Side-chain changes in a nanobody designed against a mussel CUB domain

A tryptophan on a β-strand is the most distinctive residue of the site considered here, a largely hydrophobic patch on a CUB domain-containing protein from Mytilus galloprovincialis. The binder is a nanobody (VHH). All structures, and all verdicts on whether a change helps, harms or maintains binding, come from computation rather than measurement.

Target, possibly one domain of the protein: MSPNYPSNYYDNAVISWSHRTDEGRRFVILAIVIDLEETFDWLKVYHRPDKITELASWTGTLYSENVYSRDNYVYIEFTSDGSRTSMGFQIVVFPE

Starting nanobody: EVQLVESGGGLVQPGGSLRLSCAASGRTSDLLMMAWFRQAPGQEREFVAGIILSTGDTLYADSVRGRFTNSRDNSKNTLYLQMNSLRAEDTAVYYCAAADDDVVIIMLDSGDFDYWGQGTLVTVSS

Predicted complex (target, then binder):
Amino acid sequence: MSPNYPSNYYDNAVISWSHRTDEGRRFVILAIVIDLEETFDWLKVYHRPDKITELASWTGTLYSENVYSRDNYVYIEFTSDGSRTSMGFQIVVFPE
Amino acid sequence: EVQLVESGGGLVQPGGSLRLSCAASGRTSDLLMMAWFRQAPGQEREFVAGIILSTGDTLYADSVRGRFTNSRDNSKNTLYLQMNSLRAEDTAVYYCAAADDDVVIIMLDSGDFDYWGQGTLVTVSS
């Protein structure tokens, strides 16, 4: 079992990731699978941590979704209302 | 436990082609992704190409896009890397790697992959 941040969390959670690559490159964010409680749990992709520019907003059951960052930085946030106990998503974050 | 065995490396001239194979065995049904990494002397392992096993989606590093093709056979136990238009900078030890399906975020760093082959040397030289 590889450790993931986070794993096995409960209740109202807000978890975020930020990634930076070389100037002139951007990220592709590929959602392999999204299986979240629709409208209550969200995986959101933002241009910056201020969350002004939303690039993607995923909930419910989705497969093979993708979005590109606008530049060499991306901020990703998972929110849960506390009704699920697991992370029901897998994504690839890859500089292109 | 998953075991990965690479083959197909060798010496090739610039502009030439090679096909690498990675035979996977063991508990392969729990894998999320298989990938090729490479490591040149004095460098860190770098992602080359990958395939998401549940969807068949392929991913490529910019340096190889359009020249390399990642694929699997129908049994899905063997991963191939077709390398065309080879260049001197493609010289490296190529590693097959696999990630378990319990990974939530994959950055395509070597640290995200749980299983590794021994590597196969590709030398591109005139």
């Amino acid at each position: 079992m590889s450790p993931n941040y986070p794993s096995n969390y409960y209740d109202n959670a807000v978890i975020s990731w930020s990634h930076r690559t070389d100037e002139g490159r951007r990220f592709v964010i590929l959602a392999i699978v999204i299986d979240l409680e629709e409208t209550f749990d969200w995986l959101k992709v933002y241009h910056r941590p201020d969350k002004i520019t939303e690039l993607a907003s995923w909930t419910g059951t989705l497969y093979s979704e993708n979005v590109y960052s606008r530049d060499n930085y991306v901020y990703i946030e998972f929110t849960s209302d506390g009704s699920r106990t697991s992370m029901g998503f897998q994504i690839v974050v890859f500089p292109e | 436990e998953v075991q990965l065995v690479e083959s197909g490396g060798g010496l090739v001239q610039p502009g030439g082609s090679l096909r690498l194979s990675c035979a996977a065995s063991g508990r392969t049904s729990d894998l999320l992704m298989m990938a090729w990494f490479r490591q040149a002397p004095g460098q860190e392992r770098e992602f080359v190409a990958g395939i998401i096993l549940s969807t068949g989606d392929t991913l490529y590093a910019d340096s190889v896009r359009g020249r390399f093709t990642n694929s699997r056979d129908n049994s899905k136990n063997t991963l191939y890397l077709q390398m065309n238009s080879l260049r001197a900078e493609d010289t490296a030890v190529y590693y097959c790697a696999a990630a378990d399906d319990d990974v939530v975020i994959i950055m395509l760093d070597s640290g995200d992959f749980d299983y590794w082959g021994q590597g196969t040397l590709v030398t591109v030289s005139s």

Numbering runs sequentially along each chain and follows no antibody scheme. At the outset, the binder's CDR3 lies along target residues 89–94 like an extra strand, its V104 and I106 forming backbone hydrogen bonds with target I91 and V93. CDR1 and CDR2 meet target I32, while framework F47 touches target F94 and framework D62 forms a salt bridge with target R25. Each mutant is made from, and compared with, the incumbent, meaning the best design so far. Changes always refer to the binder.

L32→N, in CDR1, comes out ahead in the prediction and becomes the incumbent. The leucine rests against target I32 and Q90. Asparagine keeps both contacts and adds a hydrogen bond to Q90, so the gain plausibly comes from offering a polar partner to a polar residue. Binder M33 and L59 also reach target V92 and L30, respectively.

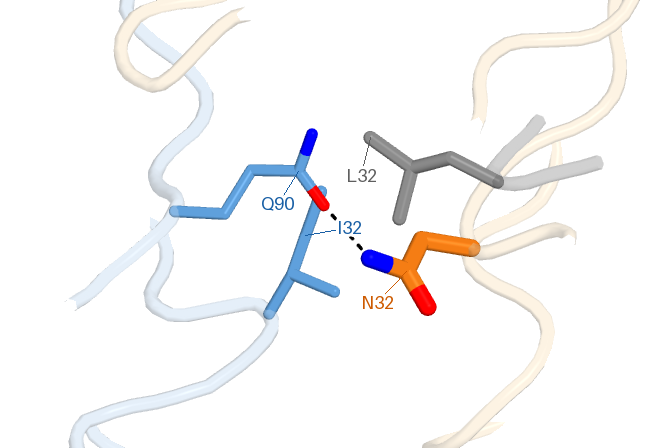
L32→N beside target I32 and Q90, with the old side chain gray, the new one orange and target residues blue. Dashes in these pictures mark polar contacts in a single prediction; a bond that most other predictions lack is treated as absent in the text.

L31→N/V104→I is predicted to be advantageous, and both changes are kept. Position 31, in CDR1, has no consistent target contact with either residue. In CDR3, valine 104 touches target M1, S2, P3 and F89, whereas isoleucine lies against W17 and F89, with the backbone bond to I91 preserved. A larger hydrophobic group may suit these rings, but the contribution of each change is unknown.

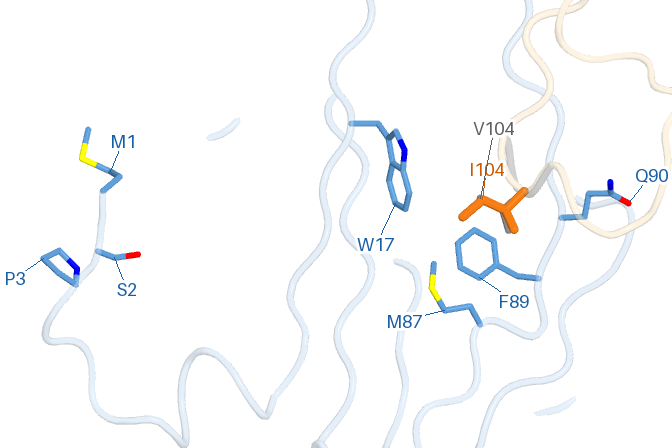
V104→I with target residues including P3, W17, M87 and F89.

The CDR3 mutant I104→L/I106→L is superior by the score and takes over as incumbent. Leucine 104 stays on target F89 and exchanges W17 for P3 and N4. Leucine 106 remains against V92, loses touch with Q90 in this model, and retains the backbone bonds to I91 and V93. Both changes only move the branch point of a side chain, which suggests a better fit of shape at one or both positions.

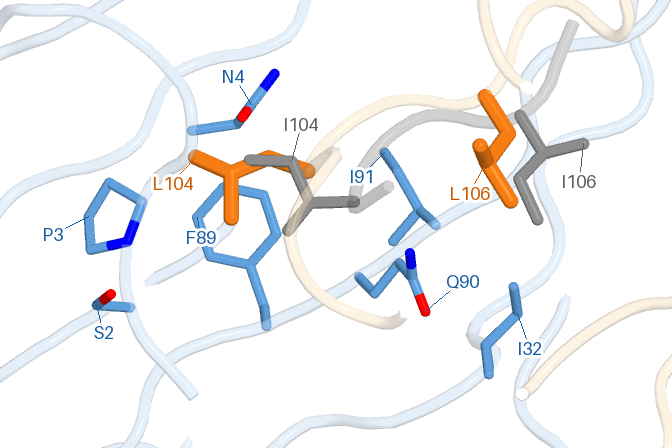
I104→L/I106→L with target residues including P3, N4, F89, Q90 and I91.

D57→F, in CDR2, is predicted to be tolerated, with essentially no difference, and the incumbent stands. The aspartate has no regular partner at this stage, while the phenylalanine reaches target L30. An added hydrophobic contact evidently need not improve a design.

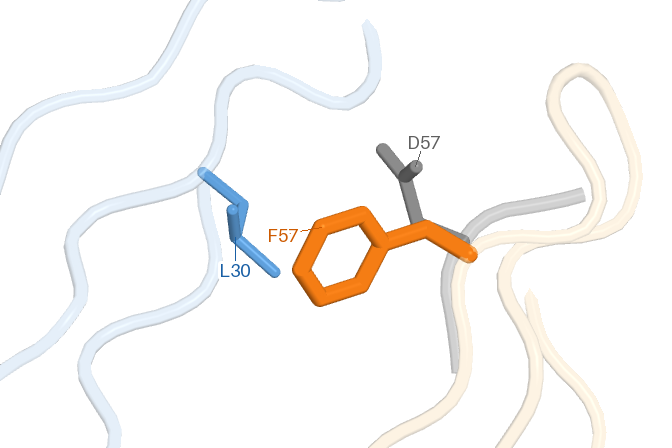
D57→F next to target L30.

With I52→T/S54→L, also in CDR2, the design comes out ahead in the prediction, and the pair is carried forward. The smaller threonine gives up target L30 but keeps I32. Serine 54 only grazes I32, whereas leucine extends to the ring of target Y63, a suitable surface for an aliphatic side chain. Binder M33 now contacts target I32 and V92, and D57 gains a hydrogen bond to target S64. The benefit may reflect this wider repacking and cannot be assigned to either change.

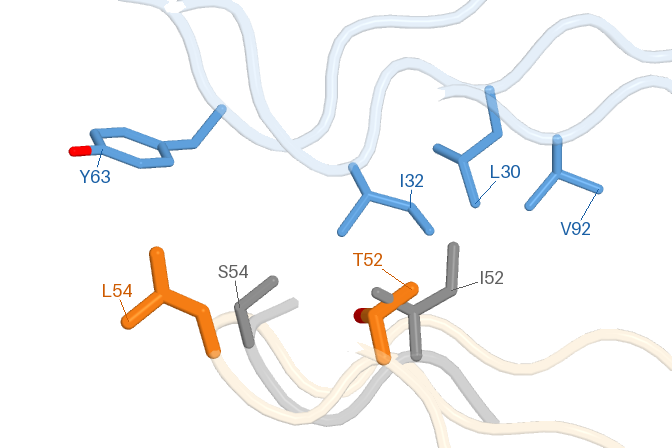
I52→T/S54→L among target L30, I32, Y63 and V92.

I105→L/L108→D, in CDR3, is inferior by the score and is dropped. Isoleucine 105 sits against target W17, I91 and V93; leucine instead makes backbone bonds with I91 and V93 as the nanobody settles in a different position. Leucine 108 covers target V92 and F94, but aspartate leaves V92 and lies by F94 and P95. The hydrogen bonds from binder N32 and D57 disappear. A charge on this nonpolar surface is a plausible cause.

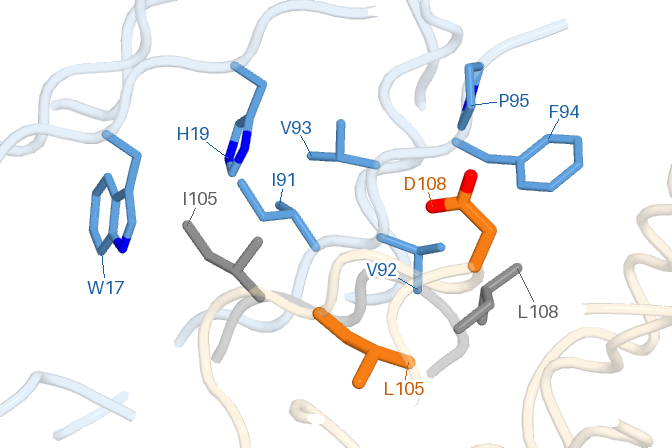
I105→L/L108→D with target residues including W17, I91, V92, F94 and P95.

L104→F/L108→I falls far behind the incumbent in the prediction. Phenylalanine 104 touches target M87 and F89, as leucine does in the incumbent. Isoleucine 108 keeps V92 and F94 and adds a backbone bond to V93. The binder moves, however, and loses the bond between its N32 and target Q90, along with hydrophobic contacts from M33 and L59. Either new shape might be accommodated at the expense of the other loops.

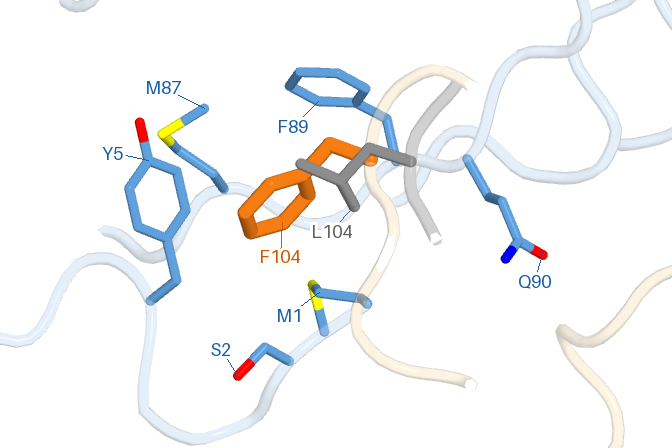
L104→F with target residues including Y5, M87, F89 and Q90.

L108→D alone is predicted to be severely damaging and is not retained. The side chain again trades target V92 for P95 while staying by F94, and the binder is displaced. Its L59 also leaves V92, and its D57 and D100 lose hydrogen bonds to target S64 and Q90. This mutant isolates position 108, where a carboxylate probably sheds water without finding a compensating partner.

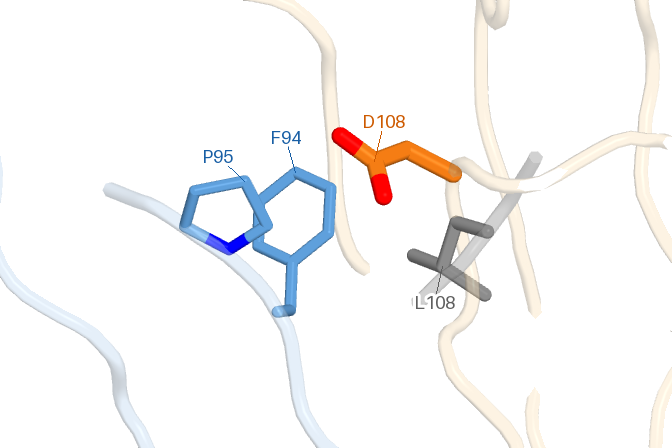
L108→D near target F94 and P95, with the old binder overlaid on the new pose.

V103→N, in CDR3, scores about level with the incumbent, which remains in place. Both residues form a hydrogen bond to target Q90 that involves the backbone, and this probably explains why a polar side chain can replace a hydrophobic one here.

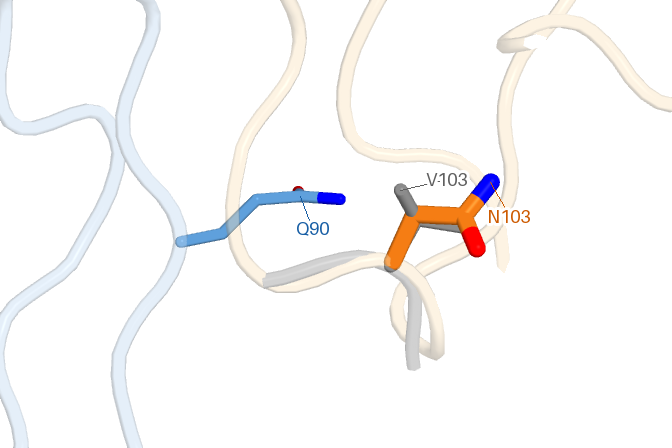
V103→N beside target Q90.

The mutant V103→L/L104→Y is far inferior by the score and is set aside. Leucine 103 adds a contact with target Y5, and tyrosine 104 retains M87, F89 and the backbone bond to I91. Elsewhere, binder M33 loses target I32 and D100 loses its bond to Q90. Both mutants with a ring at 104 fare poorly in the prediction, hinting at limited room, though each carries a second change.

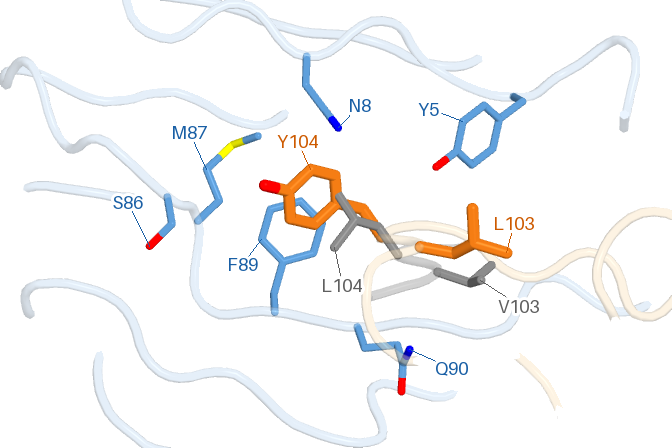
V103→L/L104→Y with target residues including Y5, M87, F89 and Q90.

L59→I/L104→P comes out behind in the prediction, so neither change is kept. In CDR2, isoleucine 59 extends the leucine's contact with target V92 to L30 and F94. Proline 104 preserves M87, F89 and the bond to I91, but CDR1 loosens: binder N32 loses its bond to target Q90, and M33 leaves I32 and V92. Proline's constrained backbone may suit the strand-like segment poorly, although the change at 59 could also contribute.

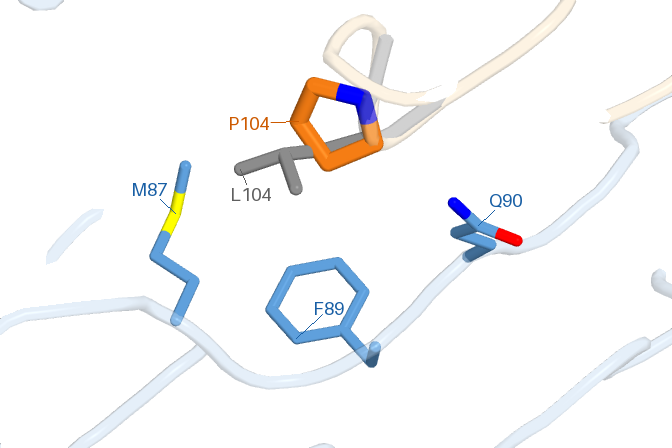
L104→P with target M87, F89 and Q90.

For I105→Y/L108→I the predicted damage is large, and the incumbent holds. Tyrosine 105 keeps target W17, I91 and V93, reaches H19 and I76, and forms a hydrogen bond with H19. Isoleucine 108 again adds a backbone bond to V93. Against these local gains, binder N32 loses its bond to target Q90, M33 leaves I32 and T55 leaves S64. The ring may be too bulky, but L108→I has already appeared in another poor mutant and is equally suspect.

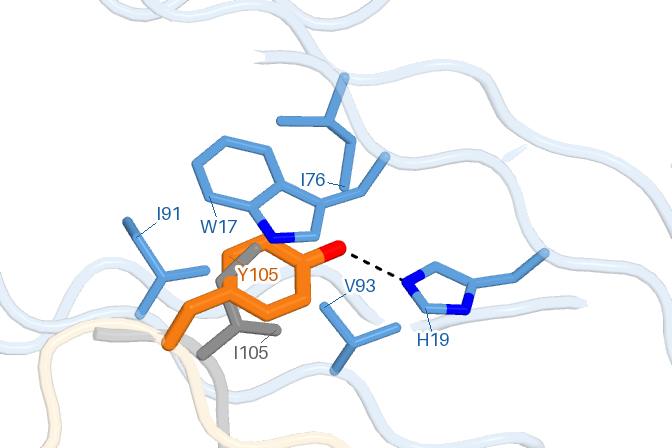
I105→Y with target W17, H19, I76, I91 and V93.

T55→D/D101→S is predicted to be neutral and is not adopted. Position 55, in CDR2, touches target S64 as either threonine or aspartate. Position 101, in CDR3, only brushes Q90 before and after. Binder M107 slips off target V93, with no clear net cost. These peripheral positions appear to accept other small polar residues.

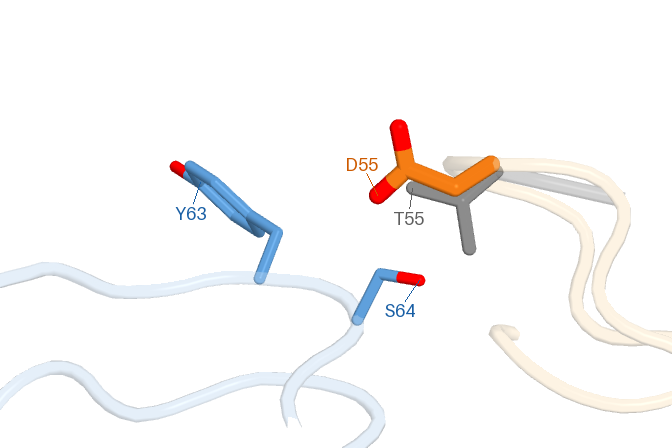
T55→D beside target Y63 and S64.

D101→E/I105→R ends far behind in the prediction and is discarded. Glutamate 101 is as marginal to target Q90 as aspartate is. Arginine 105 keeps W17, I91 and V93 and adds H19, so the contacts alone do not explain the loss. A reasonable inference is that its positive charge is costly in this mostly hydrophobic niche, where it forms no salt bridge.

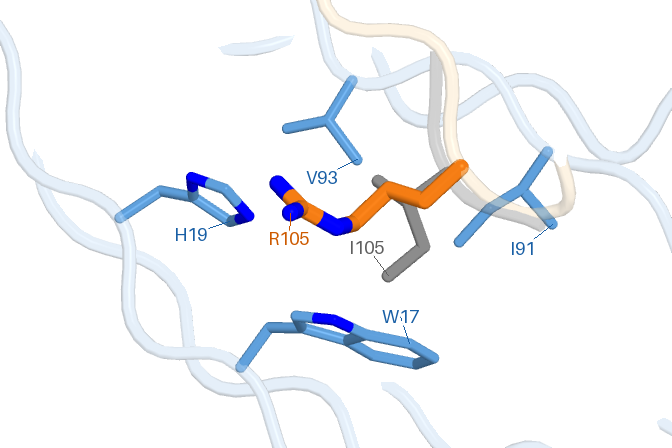
I105→R with target W17, H19, I91 and V93.

By the score, the CDR3 mutant I105→L/M107→A is inferior, leaving the incumbent unchanged. Leucine 105 reproduces the isoleucine's contacts with target W17, I91 and V93. Methionine 107 lies against H19 and V93, whereas alanine scarcely reaches V93 and F94. The lost coverage is the more visible explanation, but leucine at 105 is never tested alone and is not cleared.

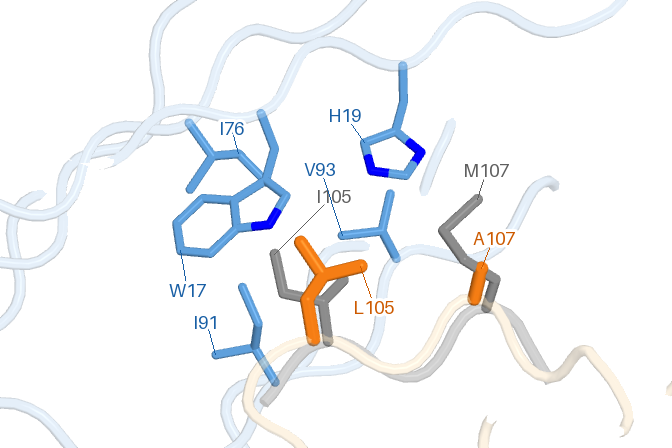
I105→L/M107→A with target W17, H19, I76, I91 and V93.

L106→M/L108→D is predicted to be damaging and is not pursued. Leucine 106 in the incumbent contacts target Q90 and V92 and makes backbone bonds to I91 and V93. Methionine loses those bonds and meets H19 and V93 instead, while aspartate 108 again lies by F94 and P95. The binder is repositioned, and CDR2 loses its contacts with target Y63 and S64. Since L108→D is harmful alone in the prediction, the methionine need not be at fault.

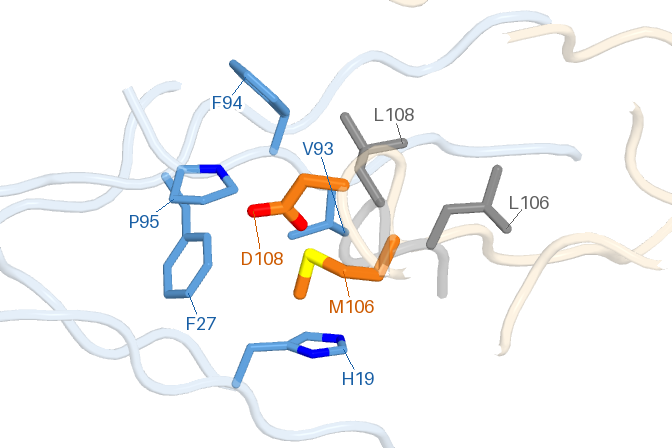
L106→M/L108→D with target H19, F27, V93, F94 and P95, the old binder overlaid on the new pose.

N32→Y/L108→Y trails far behind in the prediction and is also left out. Tyrosine 32 gives up the asparagine's hydrogen bond to target Q90 and finds no lasting contact. Tyrosine 108 still covers V92 and F94, but binder L59 moves from V92 to F94 and D57 loses its bond to S64. The missing polar bond and crowding at 108 are both possible causes.

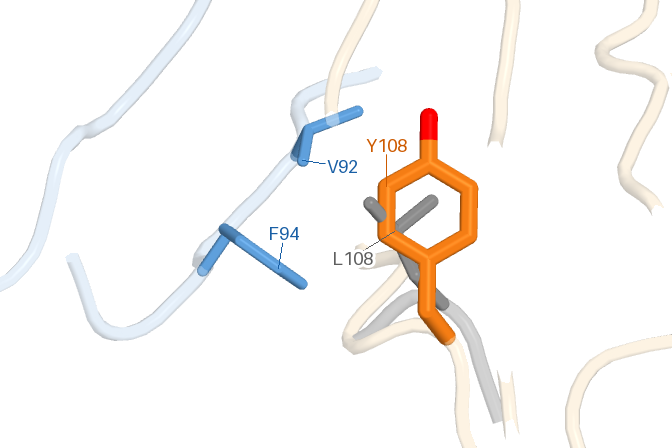
L108→Y against target V92 and F94.

M33→W/L104→V proves much inferior by the score, and the incumbent is retained. In CDR1, tryptophan 33 meets target I32 and V92, as methionine does, but with a larger, rigid group. Valine 104 keeps F89 and the bond to I91 but falls short of M87. Binder I105 loses target V93, and D100 loses its bond to Q90. Too much bulk at 33, too little at 104, or both could account for the result.

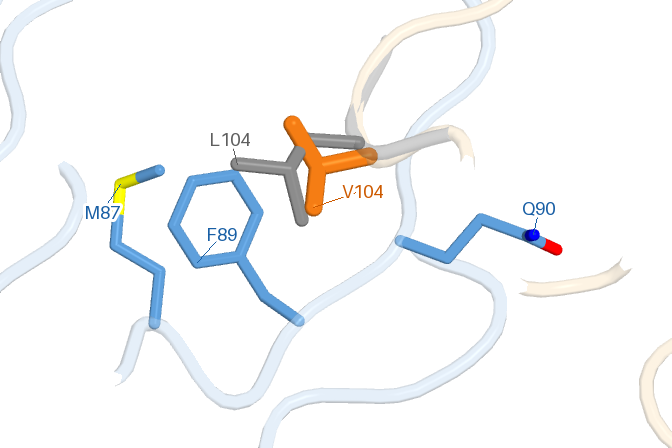
L104→V with target M87, F89 and Q90.

The best design overall is the incumbent established by I52→T/S54→L. Relative to the start it carries L31→N/L32→N/I52→T/S54→L/V104→L/I106→L. It comes out far ahead of the starting nanobody in the prediction, and its interface is modelled with confidence.

Final nanobody: EVQLVESGGGLVQPGGSLRLSCAASGRTSDNNMMAWFRQAPGQEREFVAGITLLTGDTLYADSVRGRFTNSRDNSKNTLYLQMNSLRAEDTAVYYCAAADDDVLILMLDSGDFDYWGQGTLVTVSS

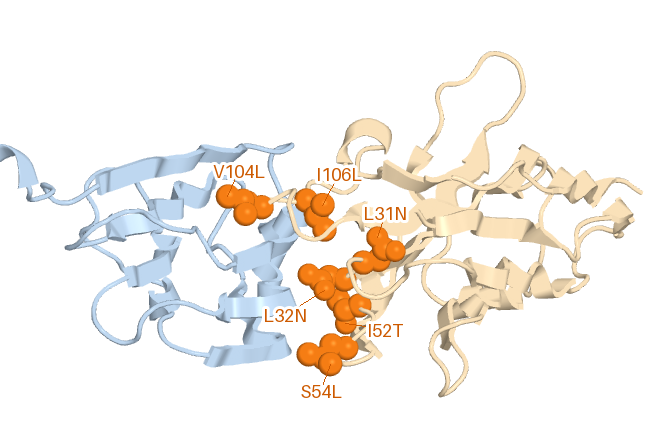
The final complex, with the target pale blue, the binder pale orange and side chains that differ from the start as orange spheres.

For this target, the predictions favor a CDR3 that pairs through its backbone with target I91 and V93 and presents flexible or branched hydrophobic side chains of moderate size. Binder L104 covers target M87 and F89, I105 meets W17, I91 and V93, L106 lies on V92, M107 reaches H19, and L108 spans V92 and F94. Around this core, they favor a small amide at binder position 32 to bond with target Q90, methionine at 33 against I32 and V92, and the T52/L54 pair against I32 and Y63. Binder positions 55, 57, 101 and 103 tolerate the neutral changes described, so they appear less demanding.

The clearest change to avoid is aspartate at 108, the only damaging one isolated. Paired changes also argue, less firmly, against arginine at 105, proline or a return to valine at 104, alanine at 107, isoleucine at 108, and aromatic residues at 32, 33, 104, 105 or 108. Extra contacts at one position are no assurance of stronger predicted binding, particularly when the neighbouring loops lose their hold on target I32, Q90 and V92.